# Substitutions in a minibinder against a HypC/HybG/HupF family chaperone

The target is a HypC/HybG/HupF family hydrogenase formation chaperone from Alphaproteobacteria.

Target sequence: MCIAVPAEVVSSDGMTALVDVYGDRFRVDLTMMSEQVAPGDFLAVQARRFAVTKIAREEAEAARAFFEDIFPELAARVRGAGIEPAP

Starting binder sequence: HLSEMELLAEGYKLMAERAPEKYPEKLPKMRAMAKAAEEQYKKGGSIDDLVKAIQEELAKVGINFSASQARNNIDNLMFILRLILN

Predicted structure:
């Protein structure tokens, strides 16, 4: 199995997107994408820098379940990351 | 403070130990990657060495990764491991 770590779009300005991976947020470049992205979309990311393609929600959810089954610490991290976003 | 290779060896080992319960079809793949990572860690191999070792071990079980697929697998696991240690 190729391990996929889906990055959820938090926001986008059309050229970059802020993405969330298990509570870790970083910006990715959208210039390799052939389609626009919206909050809630899941992306495949290279080098923590470049978005490559959208991932179907079902596929992204399966990948998340796989990693959470093996590393239950990720579930606790998601709860912690969702406590208080900065204003 | 663990080195990147030490983290990867531990991570692949945990995947191979924990995956069979729910994902038995992935076991040959997980064992191959865990073996590659353990061997490269023990002999001081680099991440580039691990890419090649993963390709070689997976080929033995009939799974043909490109170098790019092996590198992506390593990068994604390292990403997860850094999150849970943070």
């Amino acid at each position: 199995m190729c391990i996929a770590v889906p990055a959820e779009v938090v926001s986008s300005d059309g050229m970059t997107a802020l993405v969330d991976v298990y509570g870790d947020r970083f910006r990715v470049d959208l210039t390799m994408m052939s389609e626009q992205v919206a909050p809630g979309d899941f992306l495949a990311v290279q080098a923590r820098r470049f978005a490559v393609t959208k991932i179907a929600r079902e596929e992204a959810e399966a990948a998340r379940a796989f990693f959470e089954d093996i590393f239950p610490e990720l579930a606790a991290r998601v709860r912690g990351a969702g406590i208080e976003p900065a204003p | 403070h663990l080195s990147e290779m030490e983290l990867l060896a531990e991570g692949y080992k945990l995947m191979a130990e924990r995956a069979p319960e729910k994902y038995p079809e992935k076991l040959p793949k997980m064992r191959a990657m865990a073996k590659a990572a353990e061997e490269q860690y023990k002999k001081g191999g680099s991440i580039d060495d691990l890419v090649k070792a993963i390709q070689e071990e997976l080929a033995k079980v009939g799974i043909n990764f490109s170098a790019s697929q092996a590198r992506n697998n390593i990068d994604n696991l390292m990403f997860i491991l850094r999150l849970i240690l943070n």

All structures and outcomes below are computational predictions, and none has been tested experimentally.

## 1. K29R

The K29R variant is predicted to perform on par with the parent sequence, meaning the best design so far. Lys29, in binder helix 2, hydrogen-bonds to the backbone of target Met1, whereas arginine only grazes that residue. The bond therefore appears dispensable. Lysine is retained.

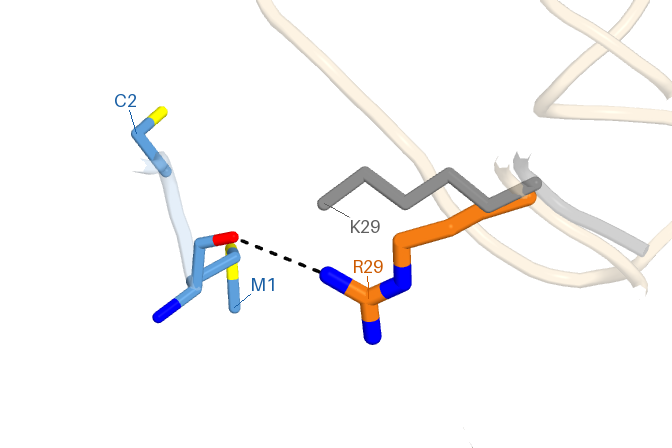
K29R beside target Met1 and Cys2, with the old side chain gray, the new one orange and target residues blue. Throughout, dashed lines are the polar contacts of just the one model drawn; only those that persist from model to model count as bonds in the text.

## 2. A19T and I84V

According to the prediction, the A19T/I84V variant binds no differently from the parent sequence. Thr19, in binder helix 1, makes only marginal contact with the target, as alanine does. Val84, in helix 4, is one carbon smaller than isoleucine but still packs against target Phe71, Glu73 and Leu74. Neither substitution is kept.

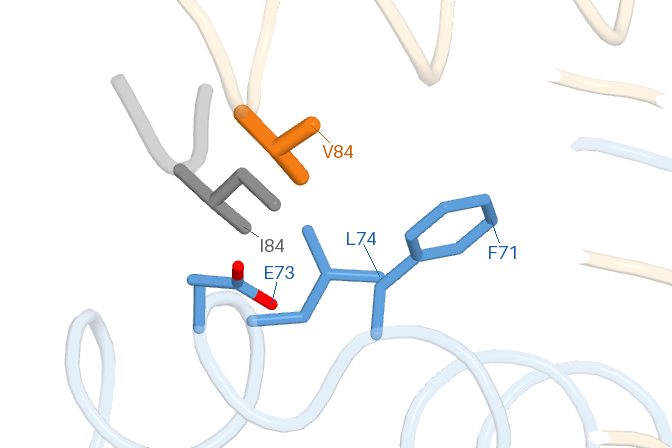
I84V with target Phe71, Glu73 and Leu74.

## 3. M33L

The M33L variant's affinity is estimated to be close to that of the parent sequence. Neither side chain at this helix 2 position contacts the target consistently, so the hydrophobic exchange is not expected to alter the interface. Methionine stays.

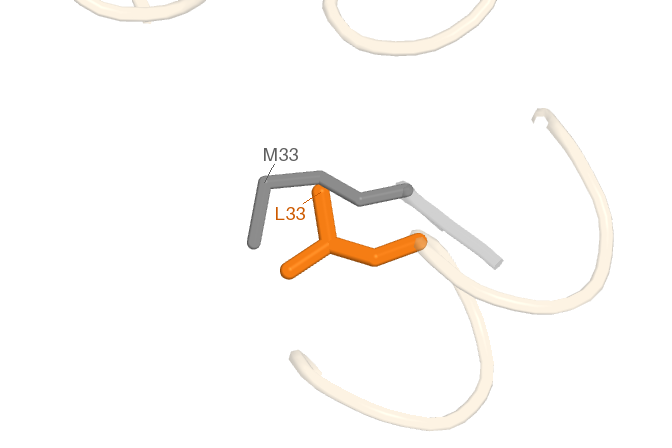
M33L, with no target residue close enough to be drawn.

## 4. N72D

Taken alone, the N72D variant is expected to bind about as tightly as the parent sequence. Asn72, in binder helix 4, has no stable target contact, and the negatively charged aspartate merely brushes target Cys2 and Gln46. The parent is unchanged.

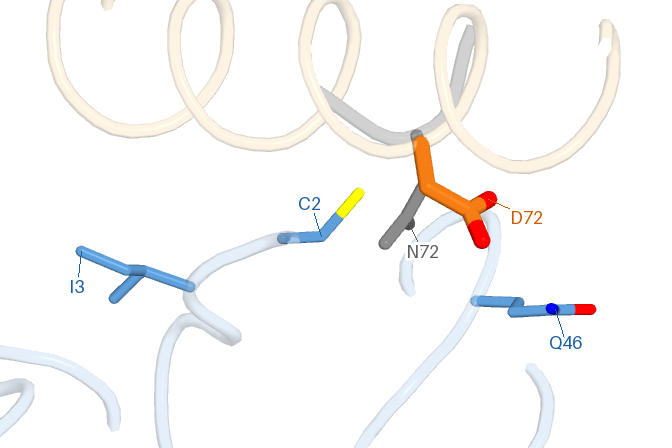
N72D near target Cys2, Ile3 and Gln46.

## 5. L77Y and I84V

Variant L77Y/I84V is predicted to be affinity-enhancing. In binder helix 4, Leu77 packs against target Phe71, whereas tyrosine meets Phe67, a pairing of aromatic rings that may suit this hydrophobic surface. Val84 preserves isoleucine's contacts. Valine brings no gain in variant 2, which hints at tyrosine, but neither substitution is isolated. Both are carried forward.

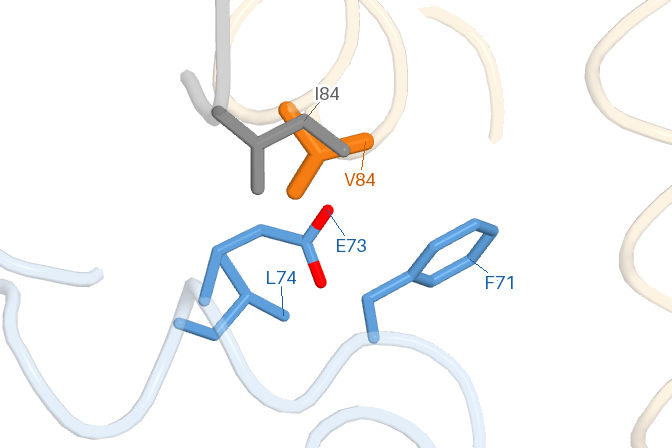
I84V against target Phe71, Glu73 and Leu74.

## 6. R18K and F79P

In the model, the R18K/F79P variant performs on par with the parent sequence. Lys18, in binder helix 1, keeps arginine's charge and its packing on target Ile70 but loses the hydrogen bond to that residue's backbone. Pro79, in helix 4, gives up phenylalanine's packing on target Val5, Phe26 and Arg48, and proline usually strains a helix. New contacts from binder Lys29 and Asn72 may compensate. Neither substitution is adopted.

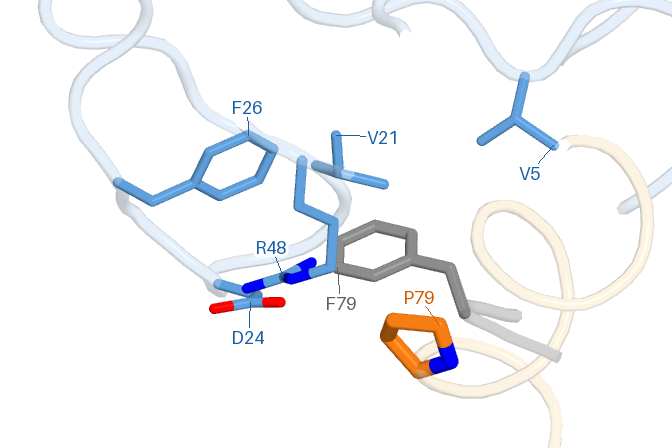
F79P with target Val5, Val21, Asp24, Phe26 and Arg48.

## 7. R18E

According to the prediction, the R18E variant binds worse than the parent sequence. Glutamate still packs on target Ile70 but cannot donate a hydrogen bond to its backbone. Because lysine also lacks that bond in variant 6, charge is the likelier explanation: glutamate brings a negative group toward a stretch of the target bearing Asp69 and Glu73. Arg18 is retained.

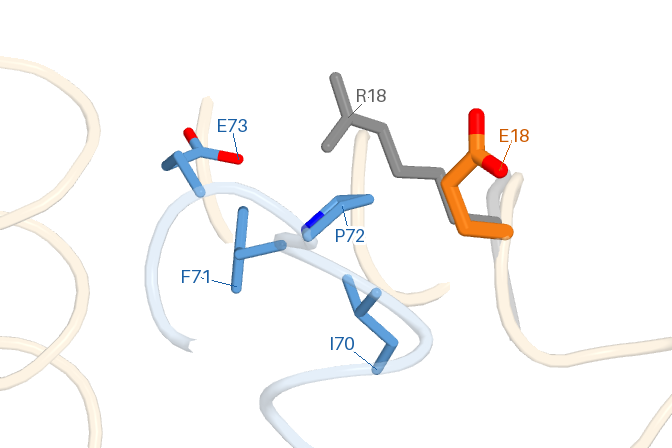
R18E beside target Ile70, Phe71, Pro72 and Glu73.

## 8. N72R

The N72R variant's affinity is estimated to be higher than that of the parent sequence. Like asparagine in this parent, arginine only skims target Cys2 and Gln46, so its own contacts do not explain the gain. The effect may be indirect, as binder Asp75, one helical turn away, acquires a hydrogen bond to the backbone of target Ala47. Arg72 is carried forward.

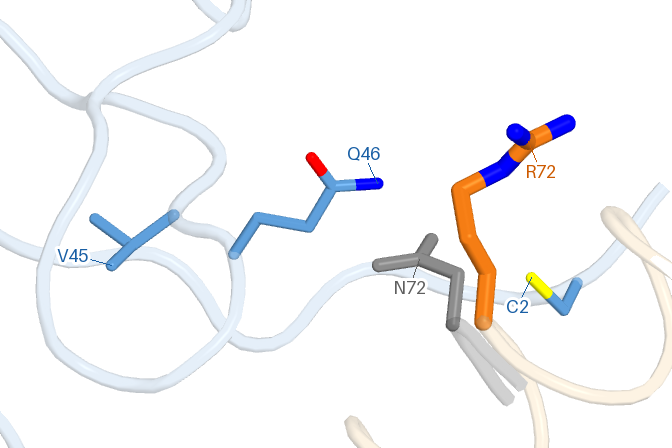
N72R near target Cys2, Val45 and Gln46.

## 9. M30I and R72N

The M30I/R72N variant is expected to bind less tightly than the parent sequence. Ile30, in binder helix 2, packs on target Phe66 as methionine does. Asn72 gains packing and a hydrogen bond with target Gln46, but binder Asp75 loses its bond to target Ala47, and binder Arg18 its salt bridge to target Glu73. The decline is consistent with undoing variant 8, although M30I may contribute. Both are discarded.

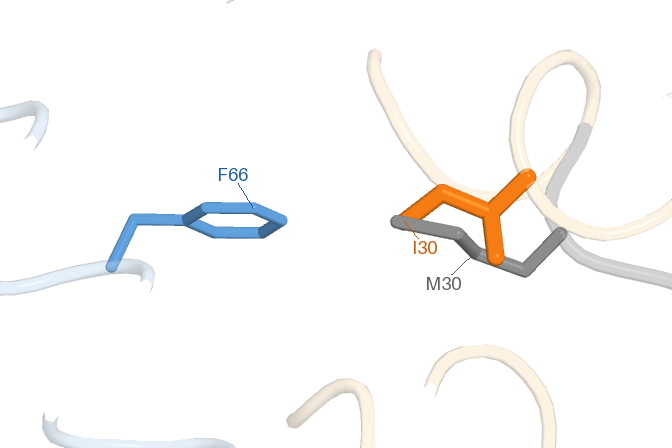
M30I against target Phe66.

## 10. L14I and F79I

Variant L14I/F79I is predicted to be strongly affinity-enhancing. Ile14, in binder helix 1, keeps leucine's contact with target Phe71. Ile79 retains target Val5 and Val21 while releasing Phe26 and Arg48. Binder Tyr77 gains a hydrogen bond to the backbone of target Ile3, and binder Leu83 now packs on target Val21. A compact side chain at 79 may let helix 4 settle better, but the two effects cannot be separated. Both substitutions enter the parent sequence.

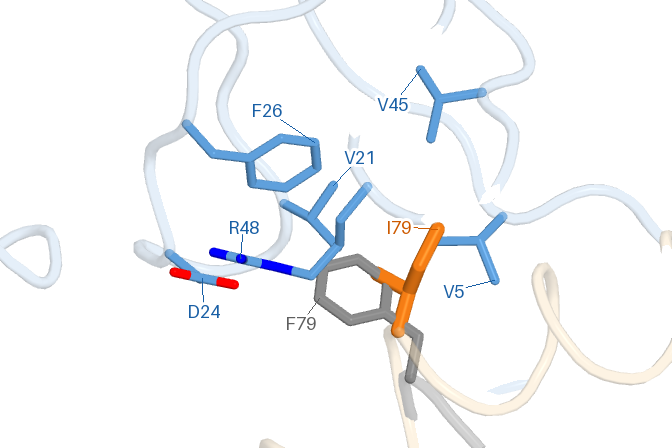
F79I with target Val5, Val21, Asp24, Phe26, Val45 and Arg48.

## 11. A19T

Against the target, the A19T variant is modelled to perform worse than the parent sequence. Both side chains make only glancing contact with target Ile70, but binder Asn76 loses its hydrogen bond to the backbone of target Ile3. Threonine is less favorable in helices than alanine and might disturb the binder's arrangement, though its tolerance in variant 2 suggests that any cost depends on context. Ala19 stays.

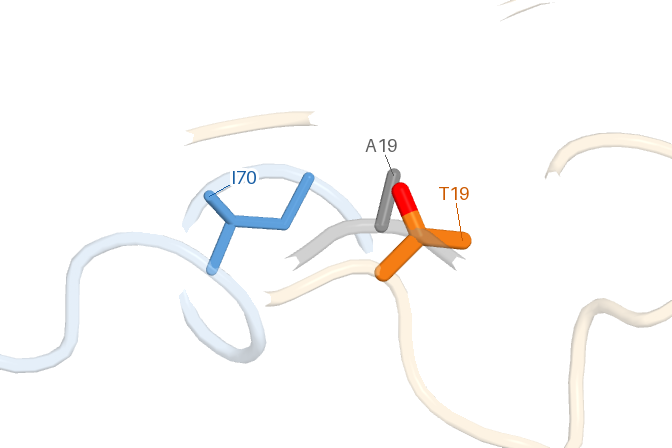
A19T beside target Ile70.

## 12. R18Y and D75N

According to the prediction, the R18Y/D75N variant binds far worse than the parent sequence. Tyr18 loses both packing and hydrogen bonding with target Ile70, and Asn75, in binder helix 4, loses aspartate's contacts with target Gln46 and Ala47. Each substitution removes a charge and disengages a separate part of the interface, so either could be responsible. Neither is kept.

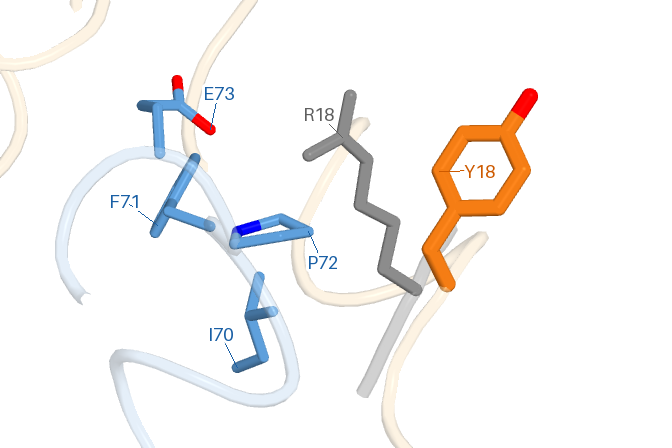
R18Y near target Ile70, Phe71, Pro72 and Glu73.

## 13. Y77F

The Y77F variant's affinity is estimated to be close to that of the parent sequence. Tyr77 packs on target Cys2 and Phe67 and hydrogen-bonds to the Ile3 backbone. Phenylalanine lacks the hydroxyl and packs on target Ile3 and Phe71 instead, suggesting that an aromatic ring suffices without the bond. Tyrosine is retained.

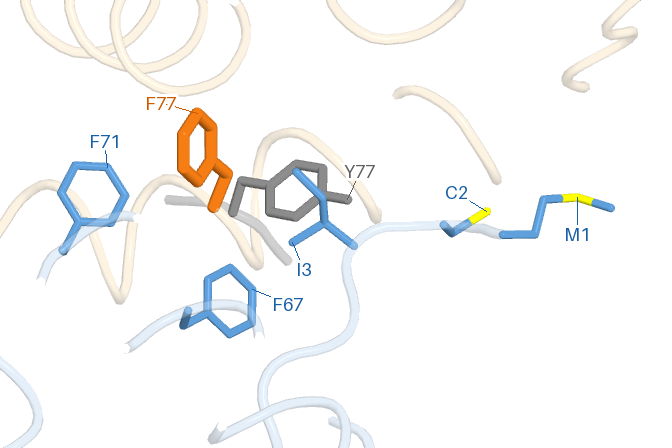
Y77F with target Met1, Cys2, Ile3, Phe67 and Phe71.

## 14. Y12F and M33L

The Y12F/M33L variant is expected to bind about as tightly as the parent sequence. Both substitutions, in binder helices 1 and 2 respectively, are conservative, and neither position engages the target consistently before or after. The parent is unchanged.

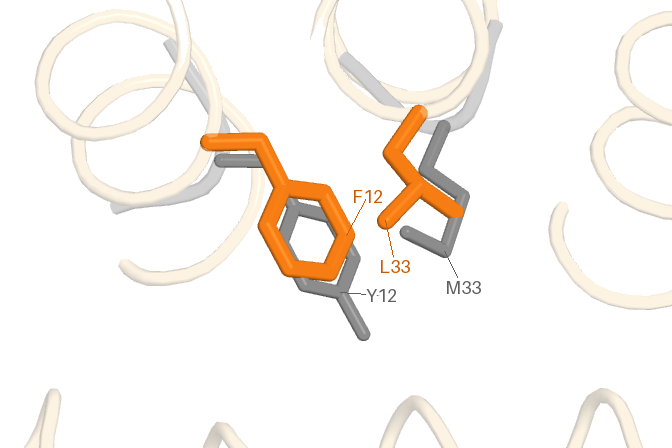
Y12F and M33L, with no target residue close enough to be drawn.

## 15. R72K and L83F

Variant R72K/L83F is predicted to be strongly affinity-lowering. Lys72 preserves the positive charge and remains peripheral. In binder helix 4, Phe83 keeps leucine's contacts with target Val21, Asp24 and Arg77 and adds Tyr22 and Leu74. Wider contact need not mean better fit, and the rigid ring may crowd this site, although its effect is not isolated. Both substitutions are discarded.

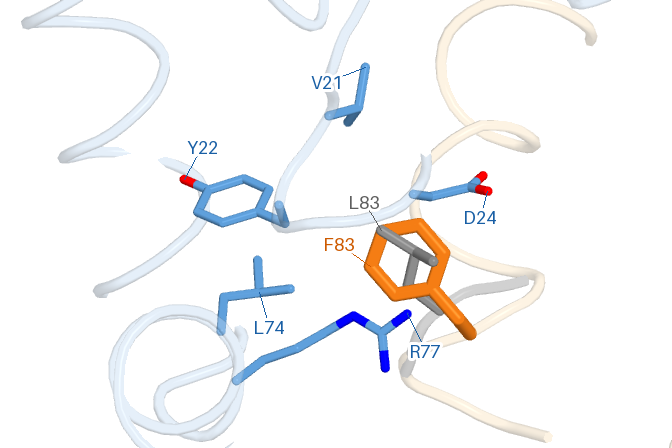
L83F among target Val21, Tyr22, Asp24, Leu74 and Arg77.

## 16. I79F and V84I

The I79F/V84I variant, which restores two starting residues, is modelled to perform far worse than the parent sequence. Phe79 reaches target Phe26 and Arg48 again but loses Val5, while Ile84 loses contact with target Glu73. Binder Tyr77 also gives up its bond to target Ile3. Together with variant 10, this suggests that isoleucine suits position 79 better than phenylalanine, though both comparisons include a second substitution. Ile79 and Val84 stay.

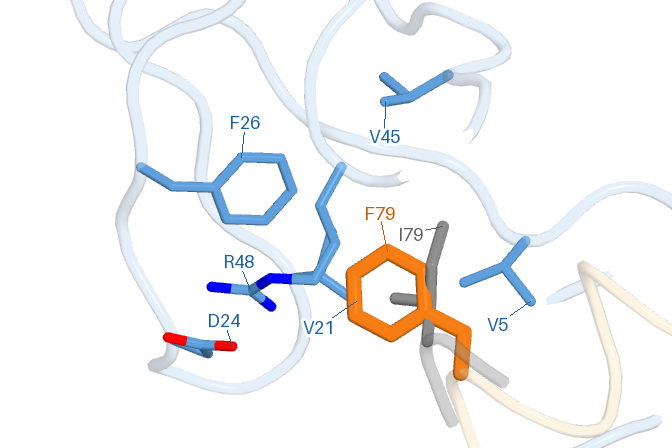
I79F with target Val5, Val21, Asp24, Phe26, Val45 and Arg48.

## 17. Y77M

According to the prediction, the Y77M variant binds worse than the parent sequence. Methionine makes no lasting target contact, forfeiting tyrosine's interactions with target Cys2, Ile3 and Phe67. Since phenylalanine is tolerated, the cost probably comes from replacing a broad, rigid ring with a flexible chain. Tyr77 is retained.

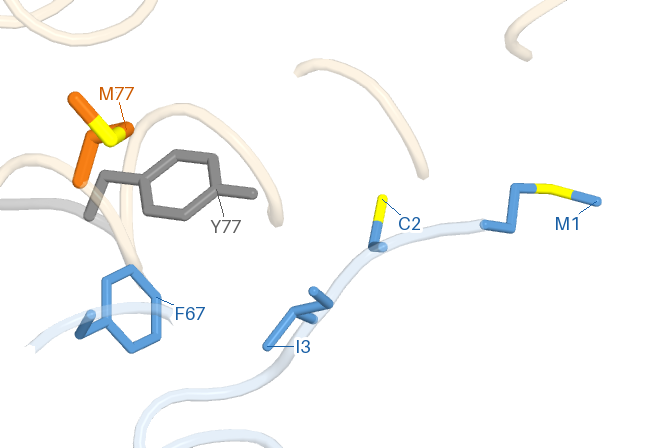
Y77M near target Met1, Cys2, Ile3 and Phe67.

## 18. R18G and L81M

The R18G/L81M variant's affinity is estimated to be far lower than that of the parent sequence. Gly18 loses the hydrogen bond and nearly all contact with target Ile70, and glycine tends to destabilize helices. Met81, in binder helix 4, still packs on target Phe71 as leucine does. The contacts point toward position 18, but L81M cannot be excluded. Neither is adopted.

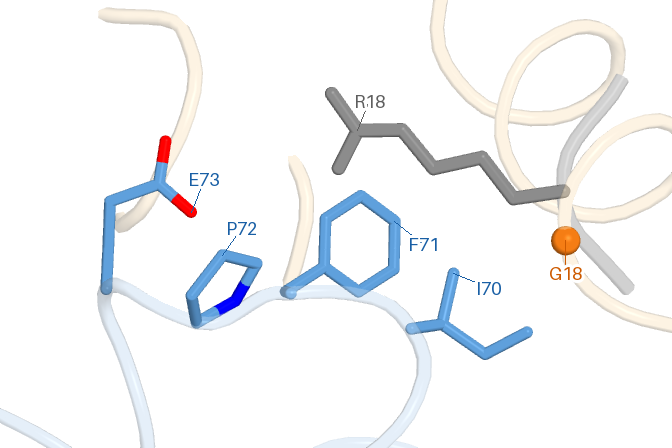
R18G beside target Ile70, Phe71, Pro72 and Glu73.

## 19. R72E

Taken alone, the R72E variant is expected to bind about as tightly as the parent sequence. Arginine lightly touches target Val52, and glutamate lightly touches Gln46. Tolerance of a charge reversal argues against positive charge as the source of the gain in variant 8. Arg72 stays.

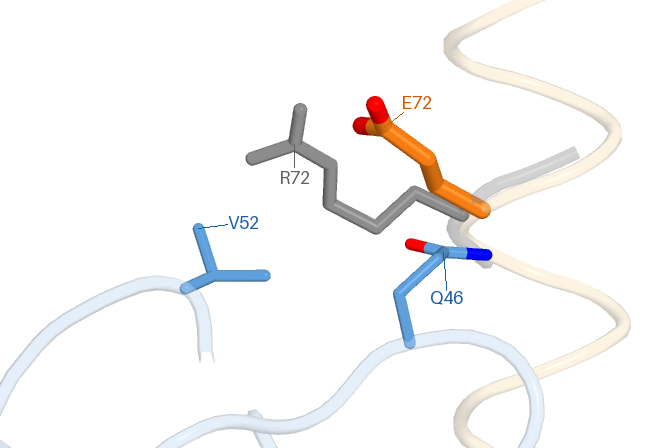
R72E near target Gln46 and Val52.

## Final design and what the predictions favor

The best design overall is variant 10, carrying L14I, N72R, L77Y, F79I and I84V. It is predicted to bind far better than the starting sequence, with a confidently modelled interface.

Final binder sequence: HLSEMELLAEGYKIMAERAPEKYPEKLPKMRAMAKAAEEQYKKGGSIDDLVKAIQEELAKVGINFSASQARRNIDNYMIILRLVLN

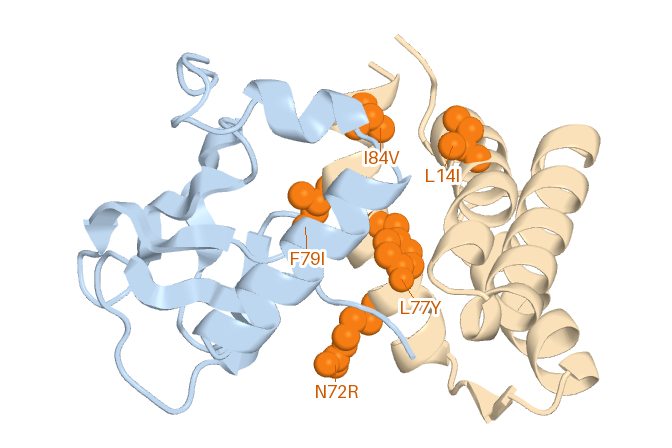
The final complex, with the target pale blue, the binder pale orange and side chains that differ from the start shown as orange spheres.

The predictions favor hydrophobic coverage of target Phe66, Phe67, Ile70, Phe71 and Leu74, supplied by binder Ile14 and Met15 in helix 1 and Tyr77, Ile80, Leu81 and Val84 in helix 4. Position 77 does best with an aromatic ring, either tyrosine or phenylalanine. Beside target Val21, the favored design has the aliphatic Ile79 and Leu83.

Polar contacts border this core. Binder position 18 favors a long, positively charged side chain near target Ile70, and Asp75 lies against target Gln46 and Ala47. Binder Lys22 and Tyr23 engage target Asp69, while Asn76 hydrogen-bonds to the backbone of target Ile3 and Val5, although these three are never varied. Arginine at 72 improves on asparagine, but glutamate serves as well in the final background.

The predictions disfavor Glu18, Thr19 and Met77 in the binder, each tested singly. Tyr18, Gly18, Asn75, Phe79 and Phe83 also warrant caution, though their large predicted losses come from paired substitutions.